Engineer: The target is a transcriptional regulator from Halobacteriales, possibly just one domain of it: MTDTDHTTEPTPEEAEYPELLLITADSQEKATEREIELAERFERGEQVPHLLNFDNPEDLRKLLTQRRLQVLRSIKNDPPMSLRRLAERLDRNPSEVVADVNLLAEYGIVYFREEGRAKAPFVPYEKITIEVDMLSAGSGRRSSASA

The starting minibinder is: MKSKAEILKEAILLGYELADKGFSLEEILIRAVQLIREDLGLKPPETPEEIVERFIEAFPAEVRAFEKLAEKGKKFFFNFFSRIFQFWPVFERN

Backbone model:
Amino acid sequence: MTDTDHTTEPTPEEAEYPELLLITADSQEKATEREIELAERFERGEQVPHLLNFDNPEDLRKLLTQRRLQVLRSIKNDPPMSLRRLAERLDRNPSEVVADVNLLAEYGIVYFREEGRAKAPFVPYEKITIEVDMLSAGSGRRSSASA
Amino acid sequence: MKSKAEILKEAILLGYELADKGFSLEEILIRAVQLIREDLGLKPPETPEEIVERFIEAFPAEVRAFEKLAEKGKKFFFNFFSRIFQFWPVFERN
Repeated sequence: MTDTDHTTEPTPEEAEYPELLLITADSQEKATEREIELAERFERGEQVPHLLNFDNPEDLRKLLTQRRLQVLRSIKNDPPMSLRRLAERLDRNPSEVVADVNLLAEYGIVYFREEGRAKAPFVPYEKITIEVDMLSAGSGRRSSASA
Repeated sequence: MKSKAEILKEAILLGYELADKGFSLEEILIRAVQLIREDLGLKPPETPEEIVERFIEAFPAEVRAFEKLAEKGKKFFFNFFSRIFQFWPVFERN
């Protein structure tokens, strides 16, 4: 057995995804600072998450609806051979499921691999963590709650 | 001598700088490959475009996600770079 394929060509099937996707709601500047910290940990051999940042928390809520979370869990628990099969499993309109999966793929949450002539969706992450730092989330509007 | 962590960090920062100037992911990766080899003390690659094209073709979903996120003003170089940096020897060749 030779490792020439591993040393001379990218083989995405052999590249590992981290177990965790970290979703944050920070400014882009803070997200960049976090990416640098993740890079340092990654090169030390630590397990680090992938990062997806929303500088507007409303966009996060709009993306991760109850129905799209159900899609994610269904794909993760039993990866379907096709989006049509996924829609049948969920008893949903196929065009709506396709739109859900494609949007999740545009955000780098769902990925595709080839299964015959179809592209099968998969979710590489074992866990998605959503972290909102309340101290940095302010837009100048104070919390109205007094102590 | 720079560590892999320092090189990855520099590549991420280069990515942000070039993306702000309107460079495509392919153009950014070409510059990153050149930076990586310089940091390793190696000669510039003769065909950095071919190296980059192989990564882009190997990771079409990640490239598409990056480009769609960039259209939304969201740039996440670590996710993509951490995937391609797993093929470190490709950067050391040529």

Analyst: All the structures and binding effects we discuss are computed predictions, not measurements.

Engineer: The first trial is K9Y. The binder's Lys9, in helix 1, rests against the target's Ile36 and forms a salt bridge with its Glu40. Does the swap undermine what the starting design does well?

Analyst: Yes, it is predicted to. The variant has no reliable pose, so a bulky, uncharged ring may simply be a poor substitute for flexible lysine here. The starting design remains the template, meaning the best design so far.

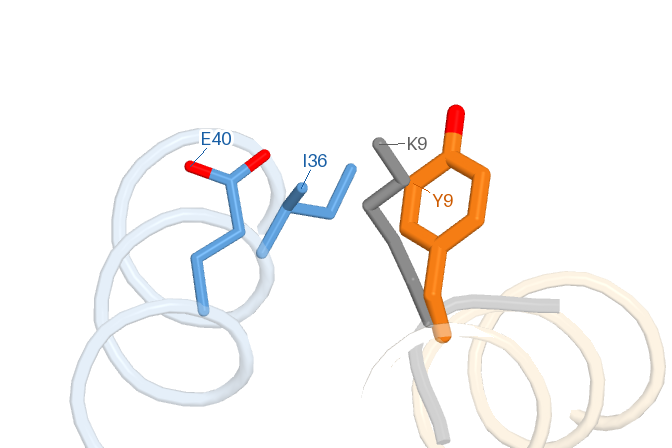
K9Y beside the target's Ile36 and Glu40, with the old side chain gray, the new one orange and target residues blue. Dashes in these pictures mark polar contacts in a single prediction; the text goes by what most predictions agree on, which may be fewer bonds.

Engineer: The binder's Phe78, in helix 5, lies against the target's Glu35, Leu38, Ala39, Phe42 and Val48, and its backbone hydrogen-bonds to Glu35. Should I worry that F78S might wreck binding?

Analyst: Yes, binding is predicted to worsen greatly, and the variant can't be placed with confidence. Serine is small and polar, so it probably leaves a largely hydrophobic pocket empty.

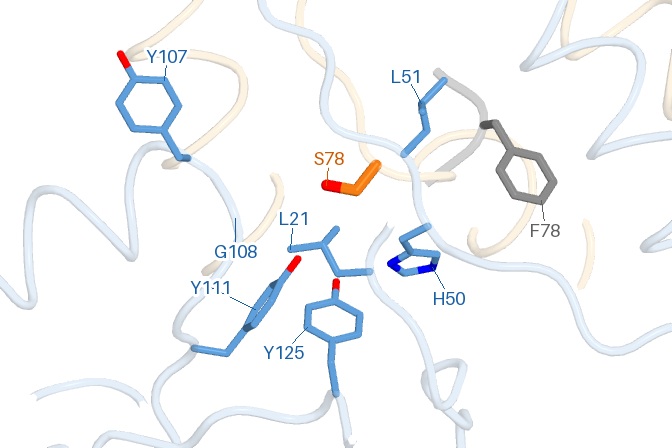
F78S laid onto the earlier design's pose, with target residues including His50, Leu51, Tyr107 and Tyr111.

Engineer: In binder helix 4, Ala65 only grazes the target's Ala105, Glu106 and Gly108, while Ala70 has no lasting contact. Is A65V/A70L favourable?

Analyst: Yes, strongly favourable in the prediction, and it becomes the template. Val65 settles against the target's Gly108 and Tyr111, while Leu70 still makes no steady contact. Binder helix 1 also shifts, with Ala5 gaining the target's Glu40 and Glu43, and Ile12 trading the target's Ile36 for Glu35. Valine plausibly fills the space over the side-chain-free glycine, but the swaps come together, so neither gets sole credit.

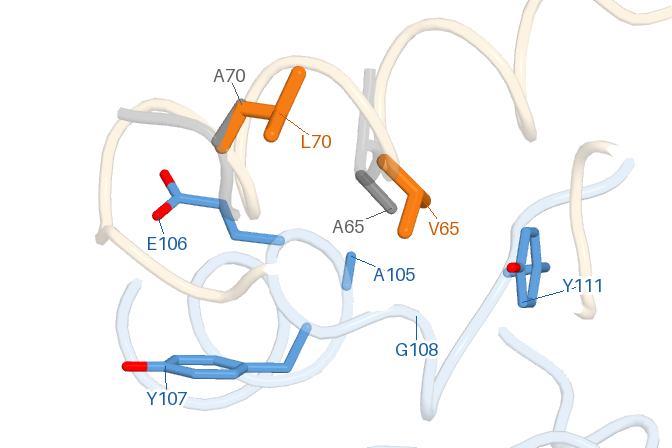
A65V/A70L, with the target's Ala105, Glu106, Tyr107, Gly108 and Tyr111.

Engineer: In this template, the binder's Lys4 touches the target's Glu43, and its Lys9 touches the target's Ile36. Does K4R/K9M undermine that fit?

Analyst: Yes, predicted binding is weaker. Arg4 forms a salt bridge with the target's Glu43 and Met9 moves to its Glu40, but the binder's Ala5 and Lys75 lose backbone hydrogen bonds. The new salt bridge apparently doesn't offset the other changes, though either swap could be responsible.

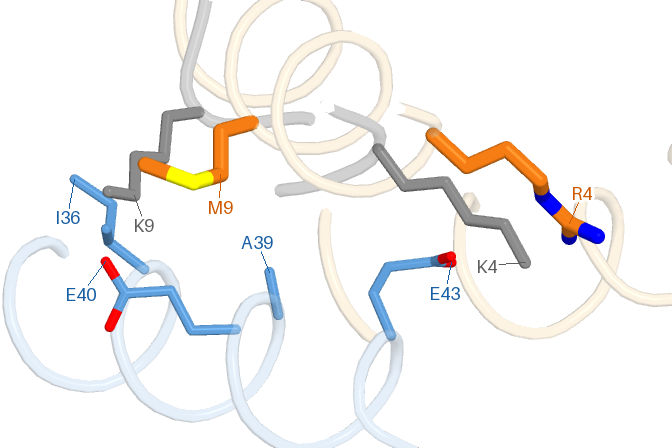
K4R/K9M, with the target's Ile36, Ala39, Glu40 and Glu43.

Engineer: The binder's Lys9 still sits on the target's Ile36, and its Val65 on the target's Gly108 and Tyr111. Is K9Y/V65M cause for worry?

Analyst: Yes, binding is expected to fall sharply, and no dependable pose emerges. K9Y already fares poorly alone, so we can't tell how much comes from methionine, which may be too long for that space.

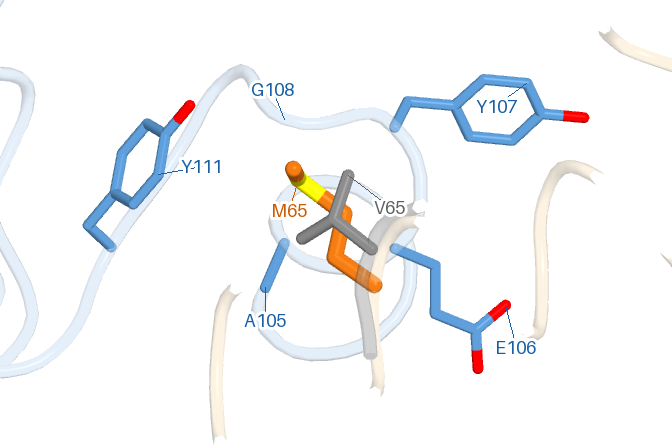
V65M, with the target's Ala105, Glu106, Tyr107, Gly108 and Tyr111.

Engineer: Is F78H a favourable change? The binder's Phe78 occupies the pocket lined by the target's Glu35, Leu38, Ala39, Phe42 and Val48.

Analyst: No, it is predicted to be very unfavourable. His78 keeps the target's Glu35, Leu38 and Ala39 but loses Phe42, Val48 and the backbone hydrogen bond. The binder's Leu8 also leaves the target's Phe42. Together with serine, this suggests the pocket needs a large nonpolar group, and a smaller, polar ring won't do.

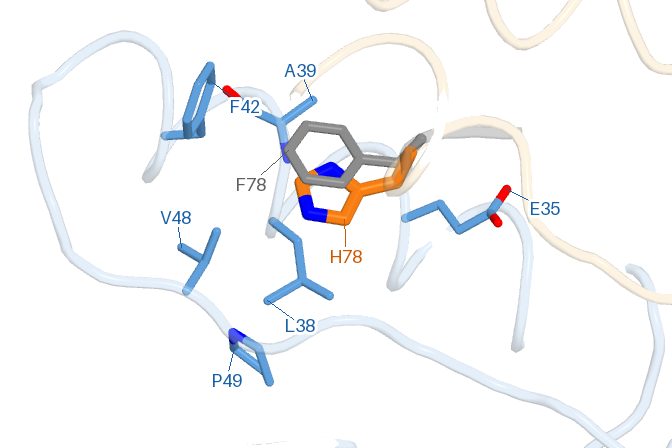
F78H, with the target's Glu35, Leu38, Ala39, Phe42, Val48 and Pro49.

Engineer: The binder's Lys68, in helix 4, leans on the target's Glu106. Does K68Y undermine the template?

Analyst: Yes, according to the prediction. Tyr68 hydrogen-bonds to the target's Glu106 and reaches its Tyr107. However, the binder's Lys72 loses its salt bridge to Glu106, and its Val65 slips off the target's Tyr111. The ring seems to gain contacts at its neighbours' expense.

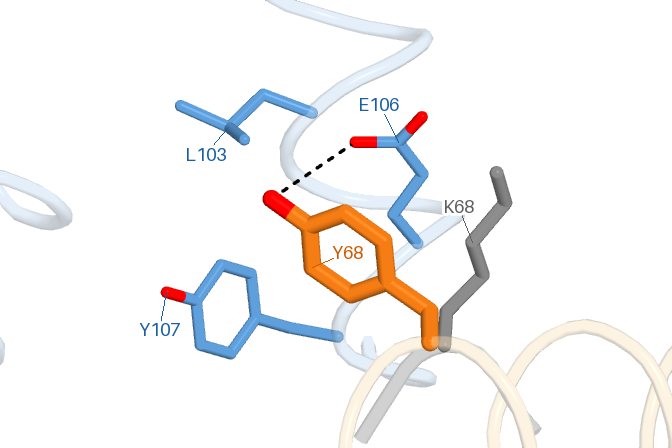
K68Y, with the target's Leu103, Glu106 and Tyr107.

Engineer: The binder's Ser82, in helix 5, touches the target's Phe42. Should I worry about S82R?

Analyst: No, it seems to leave predicted binding alone. Arg82 touches the same Phe42 and finds no new partner, so its extra length and charge are probably accommodated without being useful. The template keeps serine.

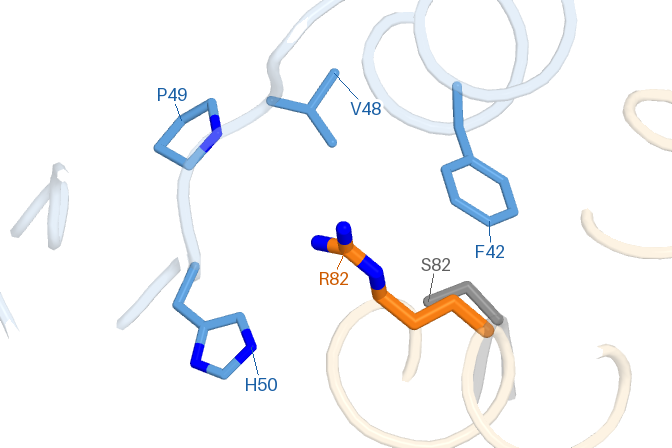
S82R, with the target's Phe42, Val48, Pro49 and His50.

Engineer: The binder's Ala61, in helix 4, contacts the target's Tyr111. Is A61Q favourable?

Analyst: Yes, the prediction is favourable, and this becomes the template. Gln61 keeps the target's Tyr111, extends to its Phe112 and hydrogen-bonds to that residue's backbone. The binder's Glu62 also comes against Tyr111. Glutamine likely has the reach and the amide needed to pair with an exposed backbone group on this target strand.

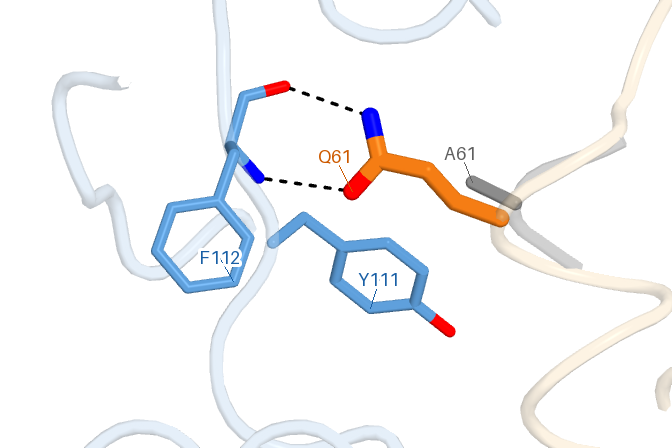
A61Q, with the target's Tyr111 and Phe112.

Engineer: Now the binder's Lys9 rests on the target's Ile36, and its Gln86 on the target's Phe42. Does K9H/Q86F undermine that?

Analyst: Yes, severely, in the model. His9 keeps the target's Ile36, but Phe86 leaves Phe42 and only brushes the target's Glu16. The binder's Ser3, Lys4 and Ala5 also lose contacts along the target's Glu40 to Glu43 stretch. That end of the binder appears to loosen, though I can't assign it to one swap.

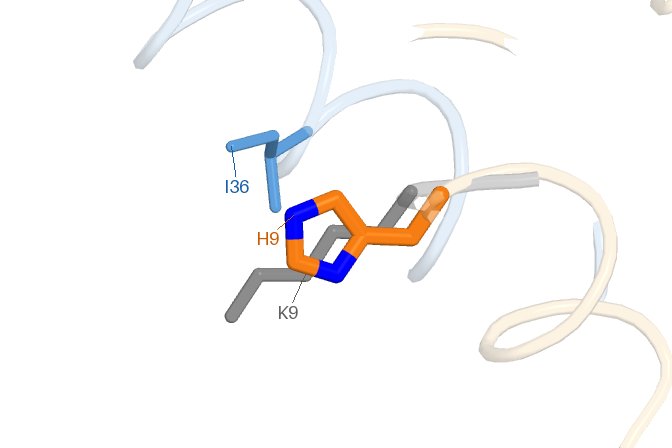
K9H, with the target's Ile36.

Engineer: The backbone of the binder's loop residue Lys75 hydrogen-bonds to the target's Gln28, and the binder's Arg83 bonds to the backbone of the target's Glu16. Should K75V/R83K worry me?

Analyst: Yes, binding is predicted to worsen. Lys83 preserves the bond to the target's Glu16, but Val75 has no stable contact, and the binder's Lys74 loses its salt bridge with the target's Asp55. Branched valine may reshape the loop, although the pairing leaves that uncertain.

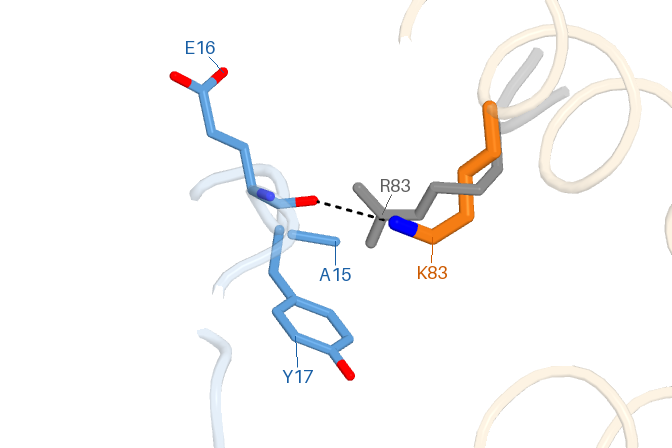
R83K, with the target's Ala15, Glu16 and Tyr17.

Engineer: The binder's Tyr16, in helix 1, lies against the target's Thr32 and hydrogen-bonds to it and to Glu35. Is Y16H favourable?

Analyst: It is predicted to be neutral, neither favourable nor harmful. His16 retains those interactions and adds a hydrogen bond to the target's Gln28. Either hydrogen-bonding ring seems to suit this polar patch, and the template keeps tyrosine.

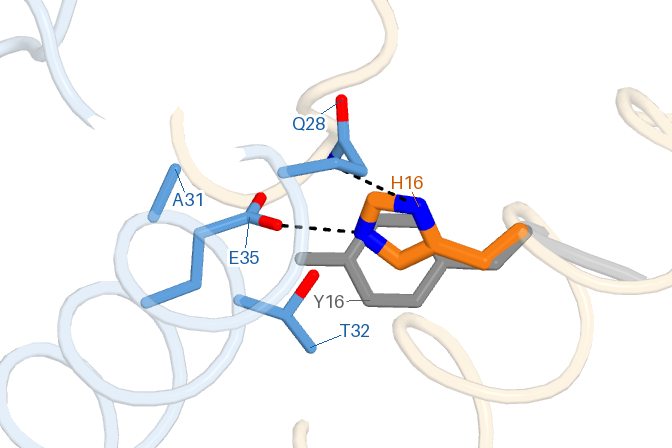
Y16H, with the target's Gln28, Ala31, Thr32 and Glu35.

Engineer: The binder's Ala5 nestles against the target's Glu40 and Glu43, with a backbone hydrogen bond to Glu43. Does A5I undermine the template?

Analyst: Yes, the computed loss is large. Ile5 touches both glutamates, but the backbone bond disappears. So do the binder's Ser3 bond to the target's Glu43 and its Lys4 contact with the target's Phe42. The added bulk probably props helix 1 away from the surface.

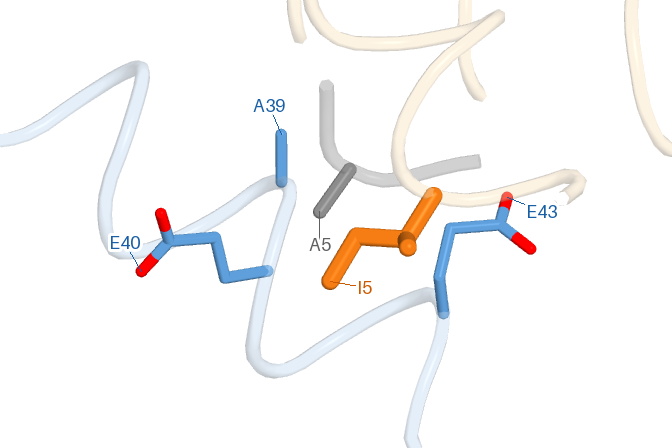
A5I, with the target's Ala39, Glu40 and Glu43.

Engineer: The binder's Gln61 lies along the target's Tyr111 and Phe112, bonding to the latter's backbone. Should I worry about Q61P?

Analyst: Yes, predicted binding is much worse. Pro61 keeps only the target's Tyr111, and the binder's Glu62 loses its contact with that ring. Proline cannot donate a hydrogen bond, and its rigid backbone may also disturb helix 4.

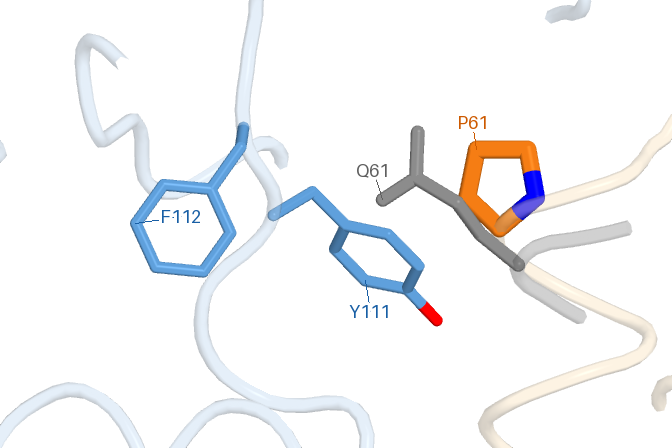
Q61P, with the target's Tyr111 and Phe112.

Engineer: The binder's Val65 covers the target's Gly108 and Tyr111. Is V65E favourable?

Analyst: No, it is expected to be highly unfavourable. Glu65 shifts to the target's Ala105 and Glu106, while the binder's Gln61 and Phe76 lose contacts. The likely costs are lost hydrophobic packing and a negative charge placed beside another.

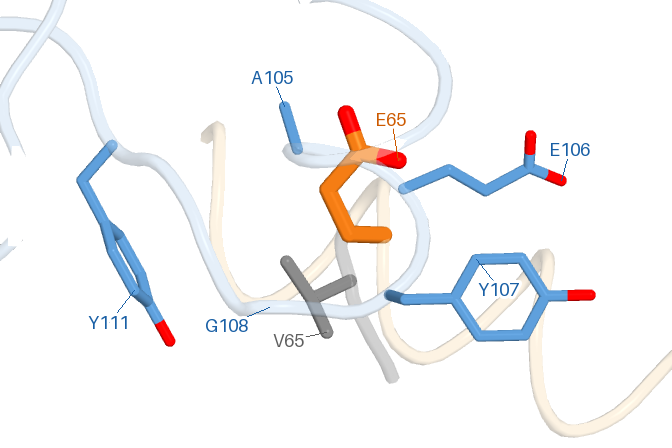
V65E, with the target's Ala105, Glu106, Tyr107, Gly108 and Tyr111.

Engineer: The binder's Lys72 forms a salt bridge with the target's Glu106 and touches its Tyr107. The binder's Phe77 hydrogen-bonds through its backbone to the target's Glu35. Does K72M/F77W undermine this?

Analyst: Yes, binding is modelled as weaker. Met72 keeps the target's Tyr107 but cannot form the salt bridge, while Trp77 keeps the backbone bond. Contacts along binder helix 1 also rearrange. The missing charge is a plausible cause, but tryptophan's bulk could contribute.

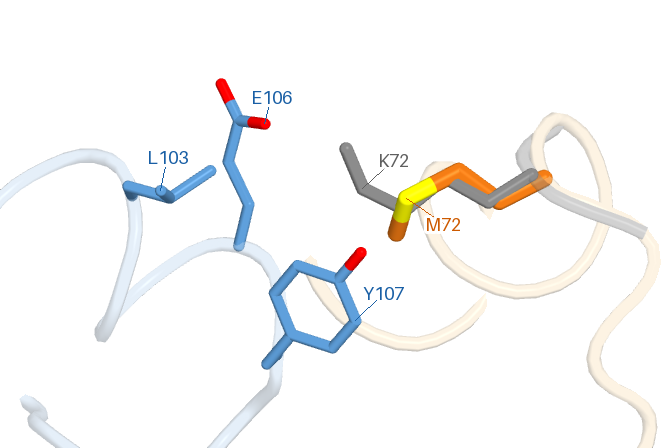
K72M, with the target's Leu103, Glu106 and Tyr107.

Engineer: Which design is best overall?

Analyst: The template carrying A61Q/A65V/A70L, which has a confidently modelled interface and is predicted to bind far better than the start: MKSKAEILKEAILLGYELADKGFSLEEILIRAVQLIREDLGLKPPETPEEIVERFIEAFPQEVRVFEKLLEKGKKFFFNFFSRIFQFWPVFERN

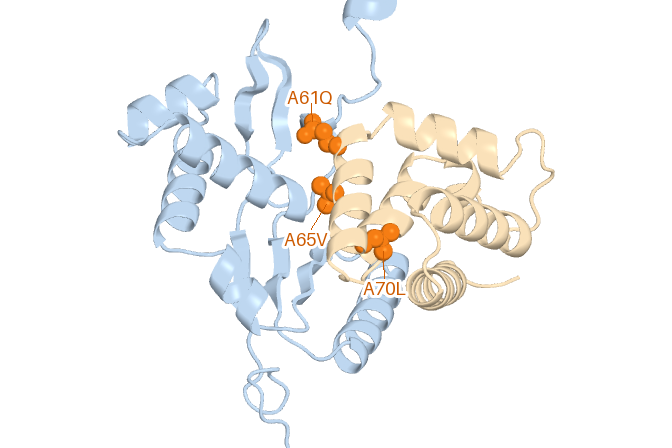
The final complex, with the target pale blue, the binder pale orange and the side chains that differ from the start as orange spheres.

Engineer: So what does this target want from a binder?

Analyst: The predictions favour a large hydrophobic anchor, the binder's Phe78, in the pocket around the target's Leu38, Ala39, Phe42 and Val48. On binder helix 4, they favour compact, nonpolar Val65 over the target's Gly108 and Tyr111, and Gln61 reaching the backbone of its Phe112. Leu70 accompanies them, but its own contribution is unknown.

They also favour a small residue at binder position 5 and keeping the binder's lysines at 9, 68, 72 and 75, though the last two change only in paired swaps. Binder position 16 accepts tyrosine or histidine, and 82 accepts serine or arginine.

The binder changes to avoid are smaller polar residues at 78, negative charge at 65, proline at 61, isoleucine at 5 and tyrosine at 9 or 68. In these models, a new contact may not pay when neighbouring residues lose theirs.